The target was the single-stranded DNA-binding protein of Staphylococcus aureus.

Target sequence: MNNVSITCNLTGQININEYLNKQGETQYVVNVVGIINEPKKGGESITTPVNLTAFERNAKIIKDYTTKGSKIAVTGKLRKDKYEKDGETRYKDYILVSFIELLDSKEETEKKRVKAKENNAIKNVESSNQTQFSYLDDEDMPF

Starting binder sequence: SEALDRAYERQREFFRALNVLDVPDPDNEVRRRFLRRARRLMRSLRAAIDAESDPEARRIARRQLRVLRRVARRIERAIRASQ

Predicted starting complex, target first:
């Protein structure tokens, strides 16, 4: 059995990639970090970042109905993708999304979307190596 | 064509593996591997387009070639930003 259920807030850039199948239909891949918050005494919380990957229908839901800071519930499977670095095989852990529930209202999502656009504009002006690739929403970037 | 079908399957695999680009990569080794893979896919797709007789299949594949090129440019920018 391989099943995980979490509630989290999306953070960082929602990394959206699109490609065409041979029929010309757009396919979607979403990669995003969710933050799990667990309360502690004294008002602090334990925060746990998790990588989320979604394909096709689930990716489209995240693309179309969420933004940075959106609260979601996710059921999925724990997965690892391997890659090579320094002559060694390494792994990236993530949750492959099976089911997603949106926990923010449309109004709250839009408020968060406006704030994310303001923050992205500031970051683009200030320059940031580690975030520039992932949070650009445009298919083409003007130079 | 069979070459075009193979190119689309390799592209699907490439896009579904892009989550790996989020790992820490201070020396750009992972980014450069994906860039080489993207460039290889563009060459294969271009060759498959040239061999394809169906005009509609060629038009769709040319659109996908532009998508691959945009992804390669994004990886190139990330490498430059990290140097």
């Amino acid at each position: 059995m391989n099943n995980v259920s979490i509630t989290c807030n999306l953070t960082g850039q929602i990394n959206i990639n699109e490609y065409l199948n041979k029929q010309g239909e757009t396919q979607y891949v979403v990669n995003v970090v969710g933050i799990i918050n667990e309360p502690k005494k004294g008002g602090e919380s334990i925060t746990t970042p998790v990588n989320l990957t979604a394909f096709e229908r689930n990716a489209k839901i995240i693309k179309d109905y969420t933004t940075k800071g959106s609260k979601i519930a996710v059921t999925g499977k724990l997965r690892k993708d391997k890659y090579e670095k320094d002559g060694e095989t390494r792994y990236k852990d993530y949750i492959l999304v099976s089911f997603i529930e949106l926990l923010d209202s449309k109004e709250e999502t839009e408020k968060k979307r406006v704030k994310a656009k303001e923050n992205n504009a500031i970051k683009n002006v200030e320059s940031s190596n580690q975030t520039q690739f992932s949070y650009l929403d445009d298919e083409d970037m003007p130079f | 064509s069979e070459a075009l079908d193979r190119a689309y399957e390799r592209q699907r695999e490439f896009f579904r593996a892009l989550n790996v680009l989020d790992v820490p990569d201070p020396d750009n080794e992972v980014r450069r591997r994906f860039l080489r893979r993207a460039r290889r896919l563009m060459r294969s797709l271009r060759a498959a387009i040239d061999a394809e007789s169906d005009p509609e299949a060629r038009r769709i594949a040319r659109r996908q070639l532009r998508v691959l090129r945009r992804v390669a440019r994004r990886i190139e920018r990330a490498i430059r930003a990290s140097q």

All structures and effects on binding described here were computed, and none has been tested by experiment.

## Arginine 74 to isoleucine

Changing arginine 74 to isoleucine, in the binder's third helix, was predicted to be deleterious. The arginine had hydrogen bonded to the target's Asn17 and rested against its Phe133, whereas isoleucine only grazed target Gln132. A shorter, nonpolar side chain cannot supply that hydrogen bond, which probably contributed to the loss. New contacts from binder Gln11, Asn19 and Val20 did not compensate, and the starting design remained the current lead.

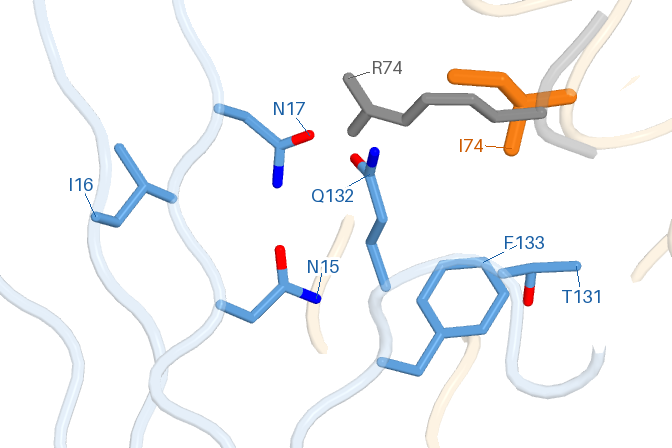
Arginine 74 to isoleucine near target Asn17, Gln132 and Phe133, with the old side chain in gray, the new one in orange and target residues in blue. Here and below, any dashes link polar atoms that lie close in one sampled model; the text goes by what most predictions agree on, which may be fewer bonds.

## Phenylalanine 15 to leucine

The modelled interaction got weaker when phenylalanine 15, in the first helix, was changed to leucine. The ring had lain against both Asn17 and Tyr19 of the target. Leucine kept only the Tyr19 contact, and binder Leu18 also came away from Asn17. Although still hydrophobic, leucine seemed to cover this stretch of strand less well than a broad, flat ring.

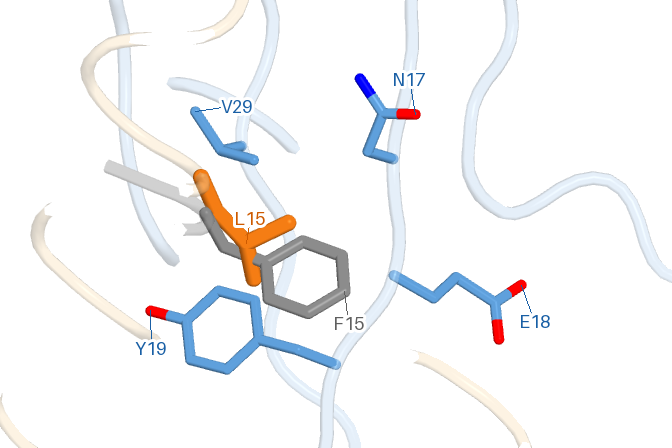
Phenylalanine 15 to leucine, beside target Asn17, Tyr19 and Val29.

## Asparagine 19 to arginine

The mutant with asparagine 19 changed to arginine, also in the first helix, was predicted to bind much worse. Asparagine had sat against target Asn31, hydrogen bonded to Asp81 and used its backbone to bond to Lys92. With arginine, no reliable binding arrangement emerged, so its contacts could not be read. The long, positive side chain may have been hard to fit near the target's lysine, despite the nearby aspartate.

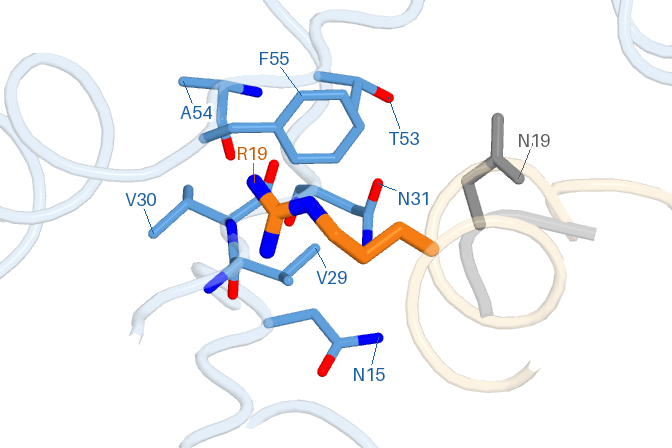
Asparagine 19 to arginine, with the mutant laid onto the earlier design's pose near target Asn31, Thr53 and Phe55.

## Valine 23 to alanine

Predicted affinity decreased sharply on changing valine 23 to alanine in the loop after the first helix. Valine had nestled against the target's Tyr83 and Lys92, while alanine hardly reached Lys92. Two salt bridges also disappeared, from binder Asp22 to target Lys92 and from binder Asp27 to target Lys85. Valine's two methyl groups thus appeared both to fill space and to help seat the charged residues around it.

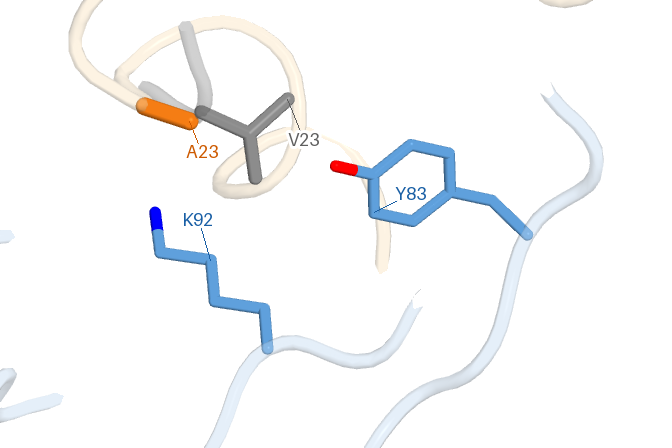
Valine 23 to alanine, next to target Tyr83 and Lys92.

## Valine 20 to proline

Changing valine 20 to proline, late in the first helix, made the modelled interaction far weaker. Valine had leaned on target Tyr83, but proline found no consistent partner. The binder shifted, and its Asn19 and Asp22 lost their bonds to target Lys92. Proline lacks the backbone NH needed for helical hydrogen bonding, so a local distortion may have added to the cost of the missing contact.

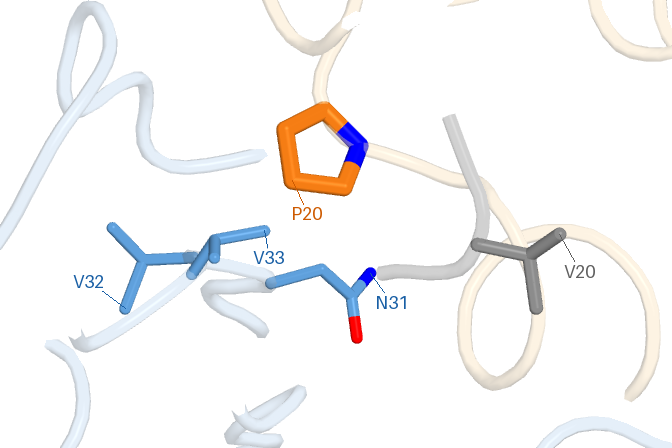
Valine 20 to proline, with the old binder laid onto the new pose near target Asn31, Val32 and Val33.

## Arginine 12 to tyrosine

The change of arginine 12 to tyrosine in the first helix was predicted to be deleterious. Arginine had packed against target Tyr19 and formed a salt bridge with Glu56. Tyrosine had no charge to offer the glutamate and only brushed Tyr19. Binder Gln11 and Phe15 picked up contacts, but a rigid ring was apparently a poor substitute for the flexible, charged chain.

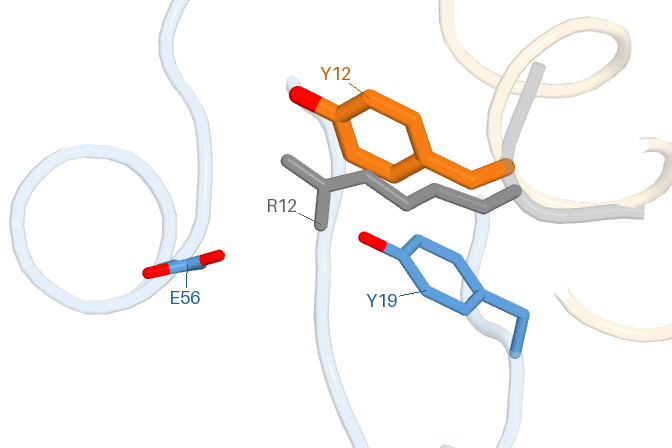
Arginine 12 to tyrosine, with target Tyr19 and Glu56.

## Arginine 16 to histidine

Predicted affinity increased when arginine 16, one helical turn further along, was changed to histidine. Arginine had touched target Phe55 and paired with Glu56. Histidine gave up the salt bridge, kept the Phe55 contact, and both packed against and hydrogen bonded to target Tyr19. A compact ring with polar nitrogens plausibly suited these two aromatic neighbours. This mutant became the current lead, and His16 was carried forward.

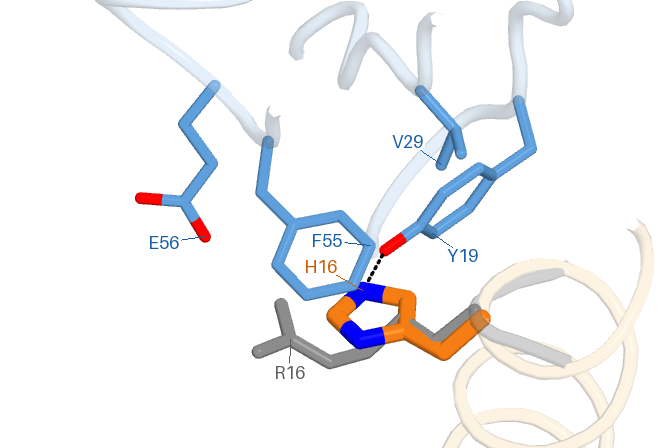
Arginine 16 to histidine, among target Tyr19, Phe55 and Glu56.

## Isoleucine 60 to valine

Changing isoleucine 60 to valine in the third helix was predicted to be neutral. Isoleucine had rested on the target's turn at Gln23 and Gly24, and valine rested on Lys22 and Gly24 instead. Both side chains are nonpolar and branch close to the backbone, which probably let them cover the turn about equally well. The current lead kept Ile60.

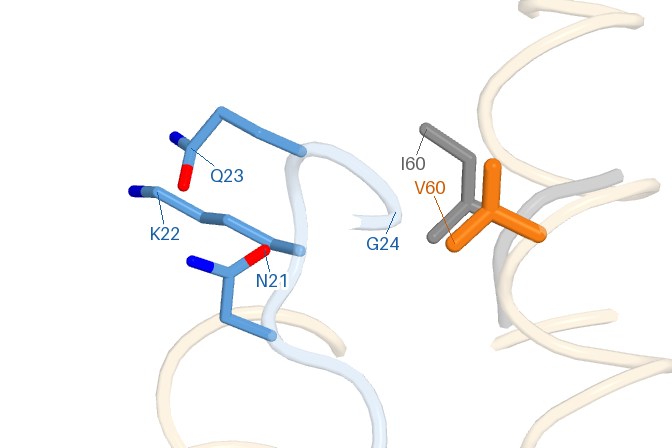
Isoleucine 60 to valine, against target Lys22, Gln23 and Gly24.

## Tyrosine 8 to leucine

With tyrosine 8 changed to leucine, early in the first helix, the binder was predicted to bind far worse. Tyrosine had spanned target Asn21 and Lys22, whereas leucine met only Lys22. An aromatic face can lie along both an amide and a lysine's carbon chain, and the smaller leucine presumably offered too little surface, although one lost contact did not fully explain so large an effect.

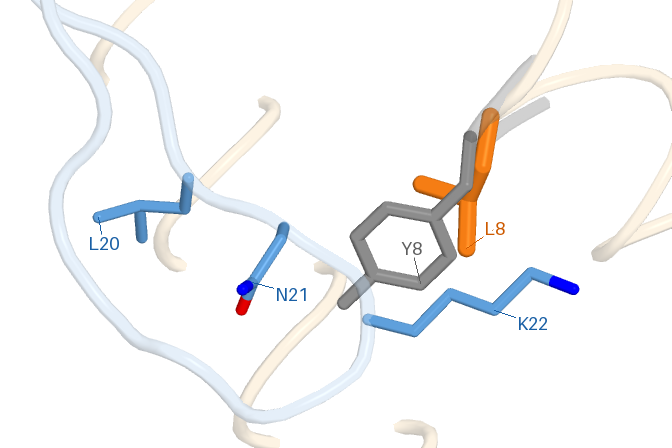
Tyrosine 8 to leucine, beside target Asn21 and Lys22.

## Glutamate 29 to proline

Glutamate 29 to proline, a change near the start of the second helix, weakened the modelled interaction. Glutamate had packed on target Lys85 and hydrogen bonded to the backbone of Asp86, despite lying near that residue's negative charge. Proline held no lasting contact and the binder moved, losing the link from its Asn19 to target Asp81 and from its Val30 to target Tyr83. Any relief from charge repulsion was apparently outweighed.

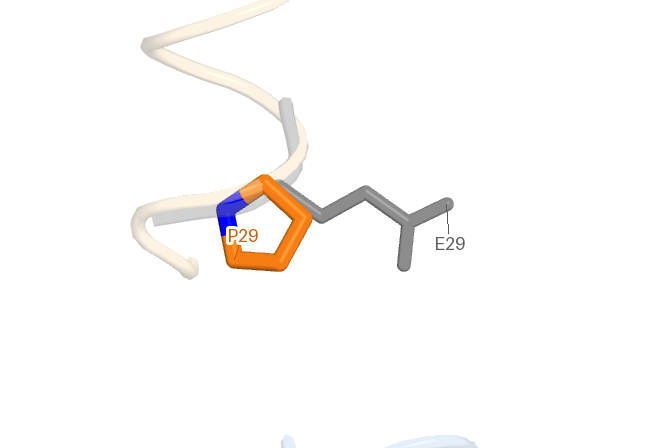
Glutamate 29 to proline, with the old binder laid onto the new pose and no target residue close enough to be drawn.

## Phenylalanine 15 to alanine

Changing phenylalanine 15 to alanine was predicted to be strongly deleterious. In place of the ring's packing on the target strand, the lone methyl group barely reached Asn17, Tyr19 and Val29. Other contacts rearranged, and binder His16 traded its hydrogen bond to target Tyr19 for one to Asp81. Alongside the milder loss with leucine, this suggested that the position needed bulk.

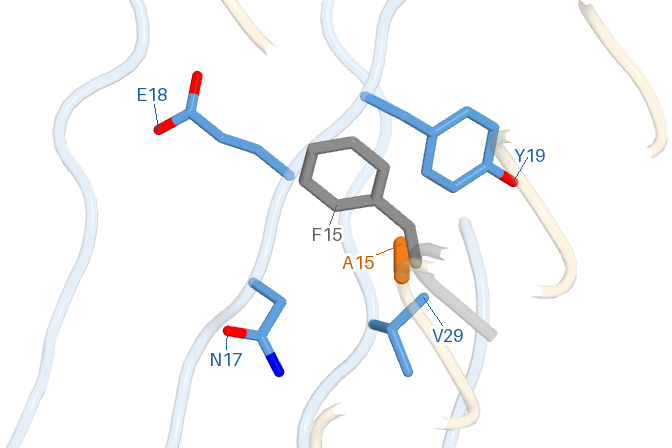
Phenylalanine 15 to alanine, facing target Asn17, Tyr19 and Val29.

## Aspartate 22 to histidine

Predicted affinity decreased after aspartate 22, at the end of the first helix, was changed to histidine. The aspartate had formed a salt bridge with target Lys92, while histidine made only glancing contact with that lysine and Asn15. The binder shifted, and its Arg12 packing and His16 hydrogen bond with target Tyr19 were lost. The negative charge had probably helped anchor this end of the helix.

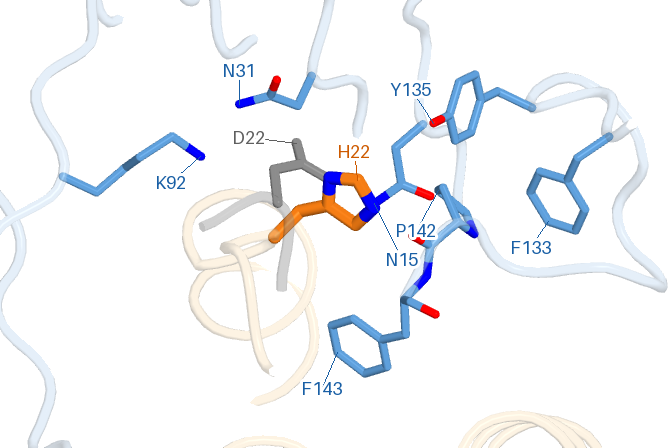
Aspartate 22 to histidine, near target Asn15, Asn31 and Lys92.

## Asparagine 19 to histidine

The modelled interaction got stronger when asparagine 19 was changed to histidine. In the current lead, asparagine had hydrogen bonded to target Asp81 and, through its backbone, to Lys92. Histidine kept both bonds, added another to Lys92, and packed against target Asn31, Asp81, Lys92 and Tyr94. Its ring can donate and accept hydrogen bonds, and it seemed to fill the site without arginine's length or fixed charge. The mutant carrying His16 and His19 became the current lead.

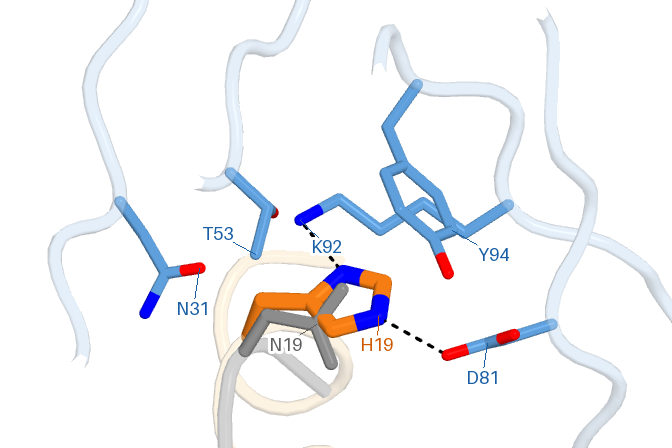
Asparagine 19 to histidine, surrounded by target Asn31, Asp81, Lys92 and Tyr94.

## Histidine 16 to arginine

Changing histidine 16 back to arginine left predicted affinity about the same. Arginine lost the packing and hydrogen bond with target Tyr19, held on to Phe55 and restored the salt bridge with Glu56. With His19 present, the two sets of contacts appeared comparable, so histidine's earlier advantage may have depended on its surroundings. The current lead retained His16.

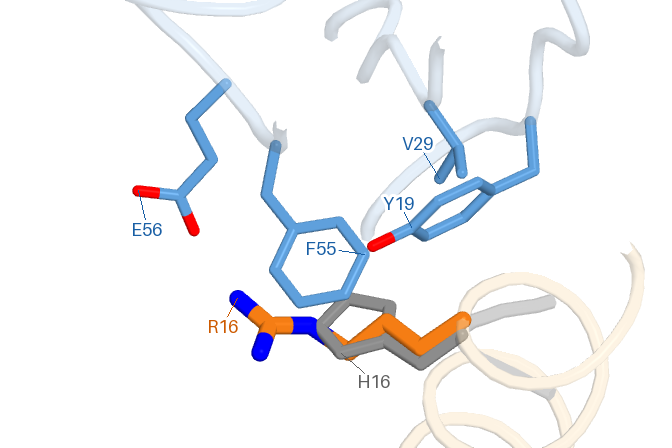
Histidine 16 to arginine, among target Tyr19, Phe55 and Glu56.

## Phenylalanine 15 to valine

The mutant with phenylalanine 15 changed to valine was predicted to bind worse. In the current lead the ring packed on target Tyr19 alone, while valine touched Asn17, Tyr19 and Val29, so its own contacts did not explain the result. Binder Val67 did lose its contact with Tyr19, and valine favors helices less than phenylalanine does. As with leucine and alanine, the missing aromatic surface may also have mattered.

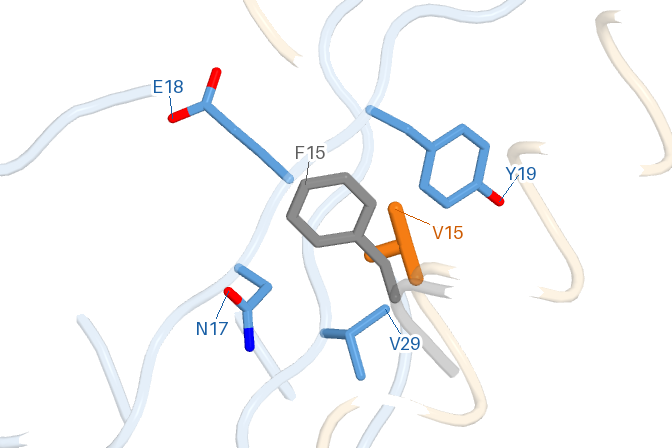
Phenylalanine 15 to valine, beside target Asn17, Tyr19 and Val29.

## Isoleucine 60 to methionine

Isoleucine 60 to methionine was predicted to be a deleterious change. Where isoleucine had sat against target Gln23 and Gly24, methionine only skimmed Lys22 and Gly24. The binder shifted, and its Asp22 lost a hydrogen bond to target Asn15. Nonpolar character alone seemed insufficient, as the long, flexible chain did not reproduce the fit of isoleucine or valine.

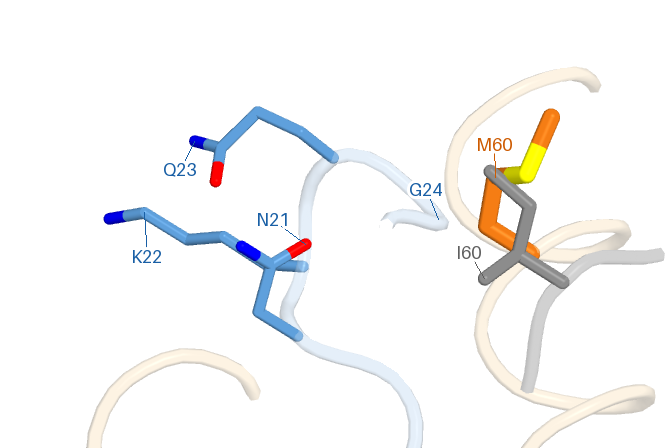
Isoleucine 60 to methionine, by target Lys22, Gln23 and Gly24.

## Isoleucine 60 to glutamine

Predicted affinity fell steeply when isoleucine 60 was changed to glutamine. The new side chain kept the contact with target Gly24 but not Gln23. Further away, binder Leu18, His19 and Val20 lost their packing on target Asn17, Asp81 and Tyr83, respectively, though other contacts formed. Glutamine is flexible like methionine and also polar, and its amide found no hydrogen bond to the target, which may explain the larger penalty.

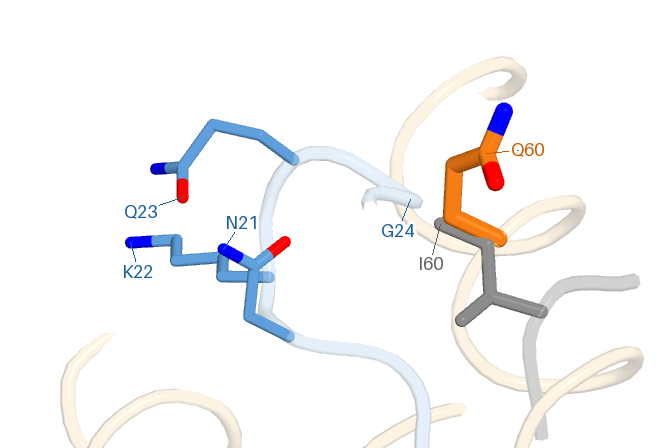
Isoleucine 60 to glutamine, by target Lys22, Gln23 and Gly24.

## The final design and what the target wants

The best design carried two changes, arginine 16 to histidine and asparagine 19 to histidine. It had a confidently modelled interface and was predicted to bind better than the starting design.

Final binder sequence: SEALDRAYERQREFFHALHVLDVPDPDNEVRRRFLRRARRLMRSLRAAIDAESDPEARRIARRQLRVLRRVARRIERAIRASQ

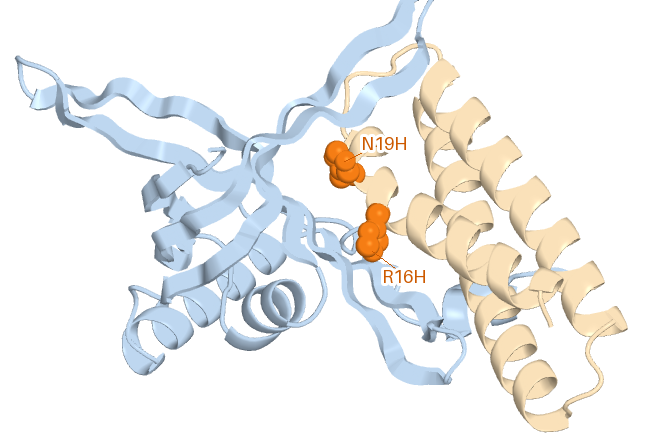
The whole final complex, with the target in pale blue, the binder in pale orange and the side chains that differ from the start as orange spheres.

The predictions favored a binder whose first helix laid rings along the target's strands. Binder Tyr8 covered target Asn21 and Lys22, binder Phe15 met target Tyr19, and binder His19 combined packing with hydrogen bonds to target Asp81 and Lys92. At binder position 16, beside target Phe55, either histidine or arginine served once His19 was in place.

They also favored compact, branched, nonpolar side chains: valine at binder positions 20 and 23 against target Tyr83, and isoleucine or valine at 60 against target Gly24. Among the charged binder residues, the predictions supported keeping Asp22 for target Lys92, Glu29 by target Lys85 and Asp86, Arg12 by target Tyr19, and Arg74 for target Asn17, though each was tested against only one alternative.

The changes to avoid, according to the predictions, were smaller aliphatic residues at binder positions 8 and 15, alanine at 23, arginine at 19, proline at 20 or 29, and long, flexible side chains at 60, especially polar glutamine.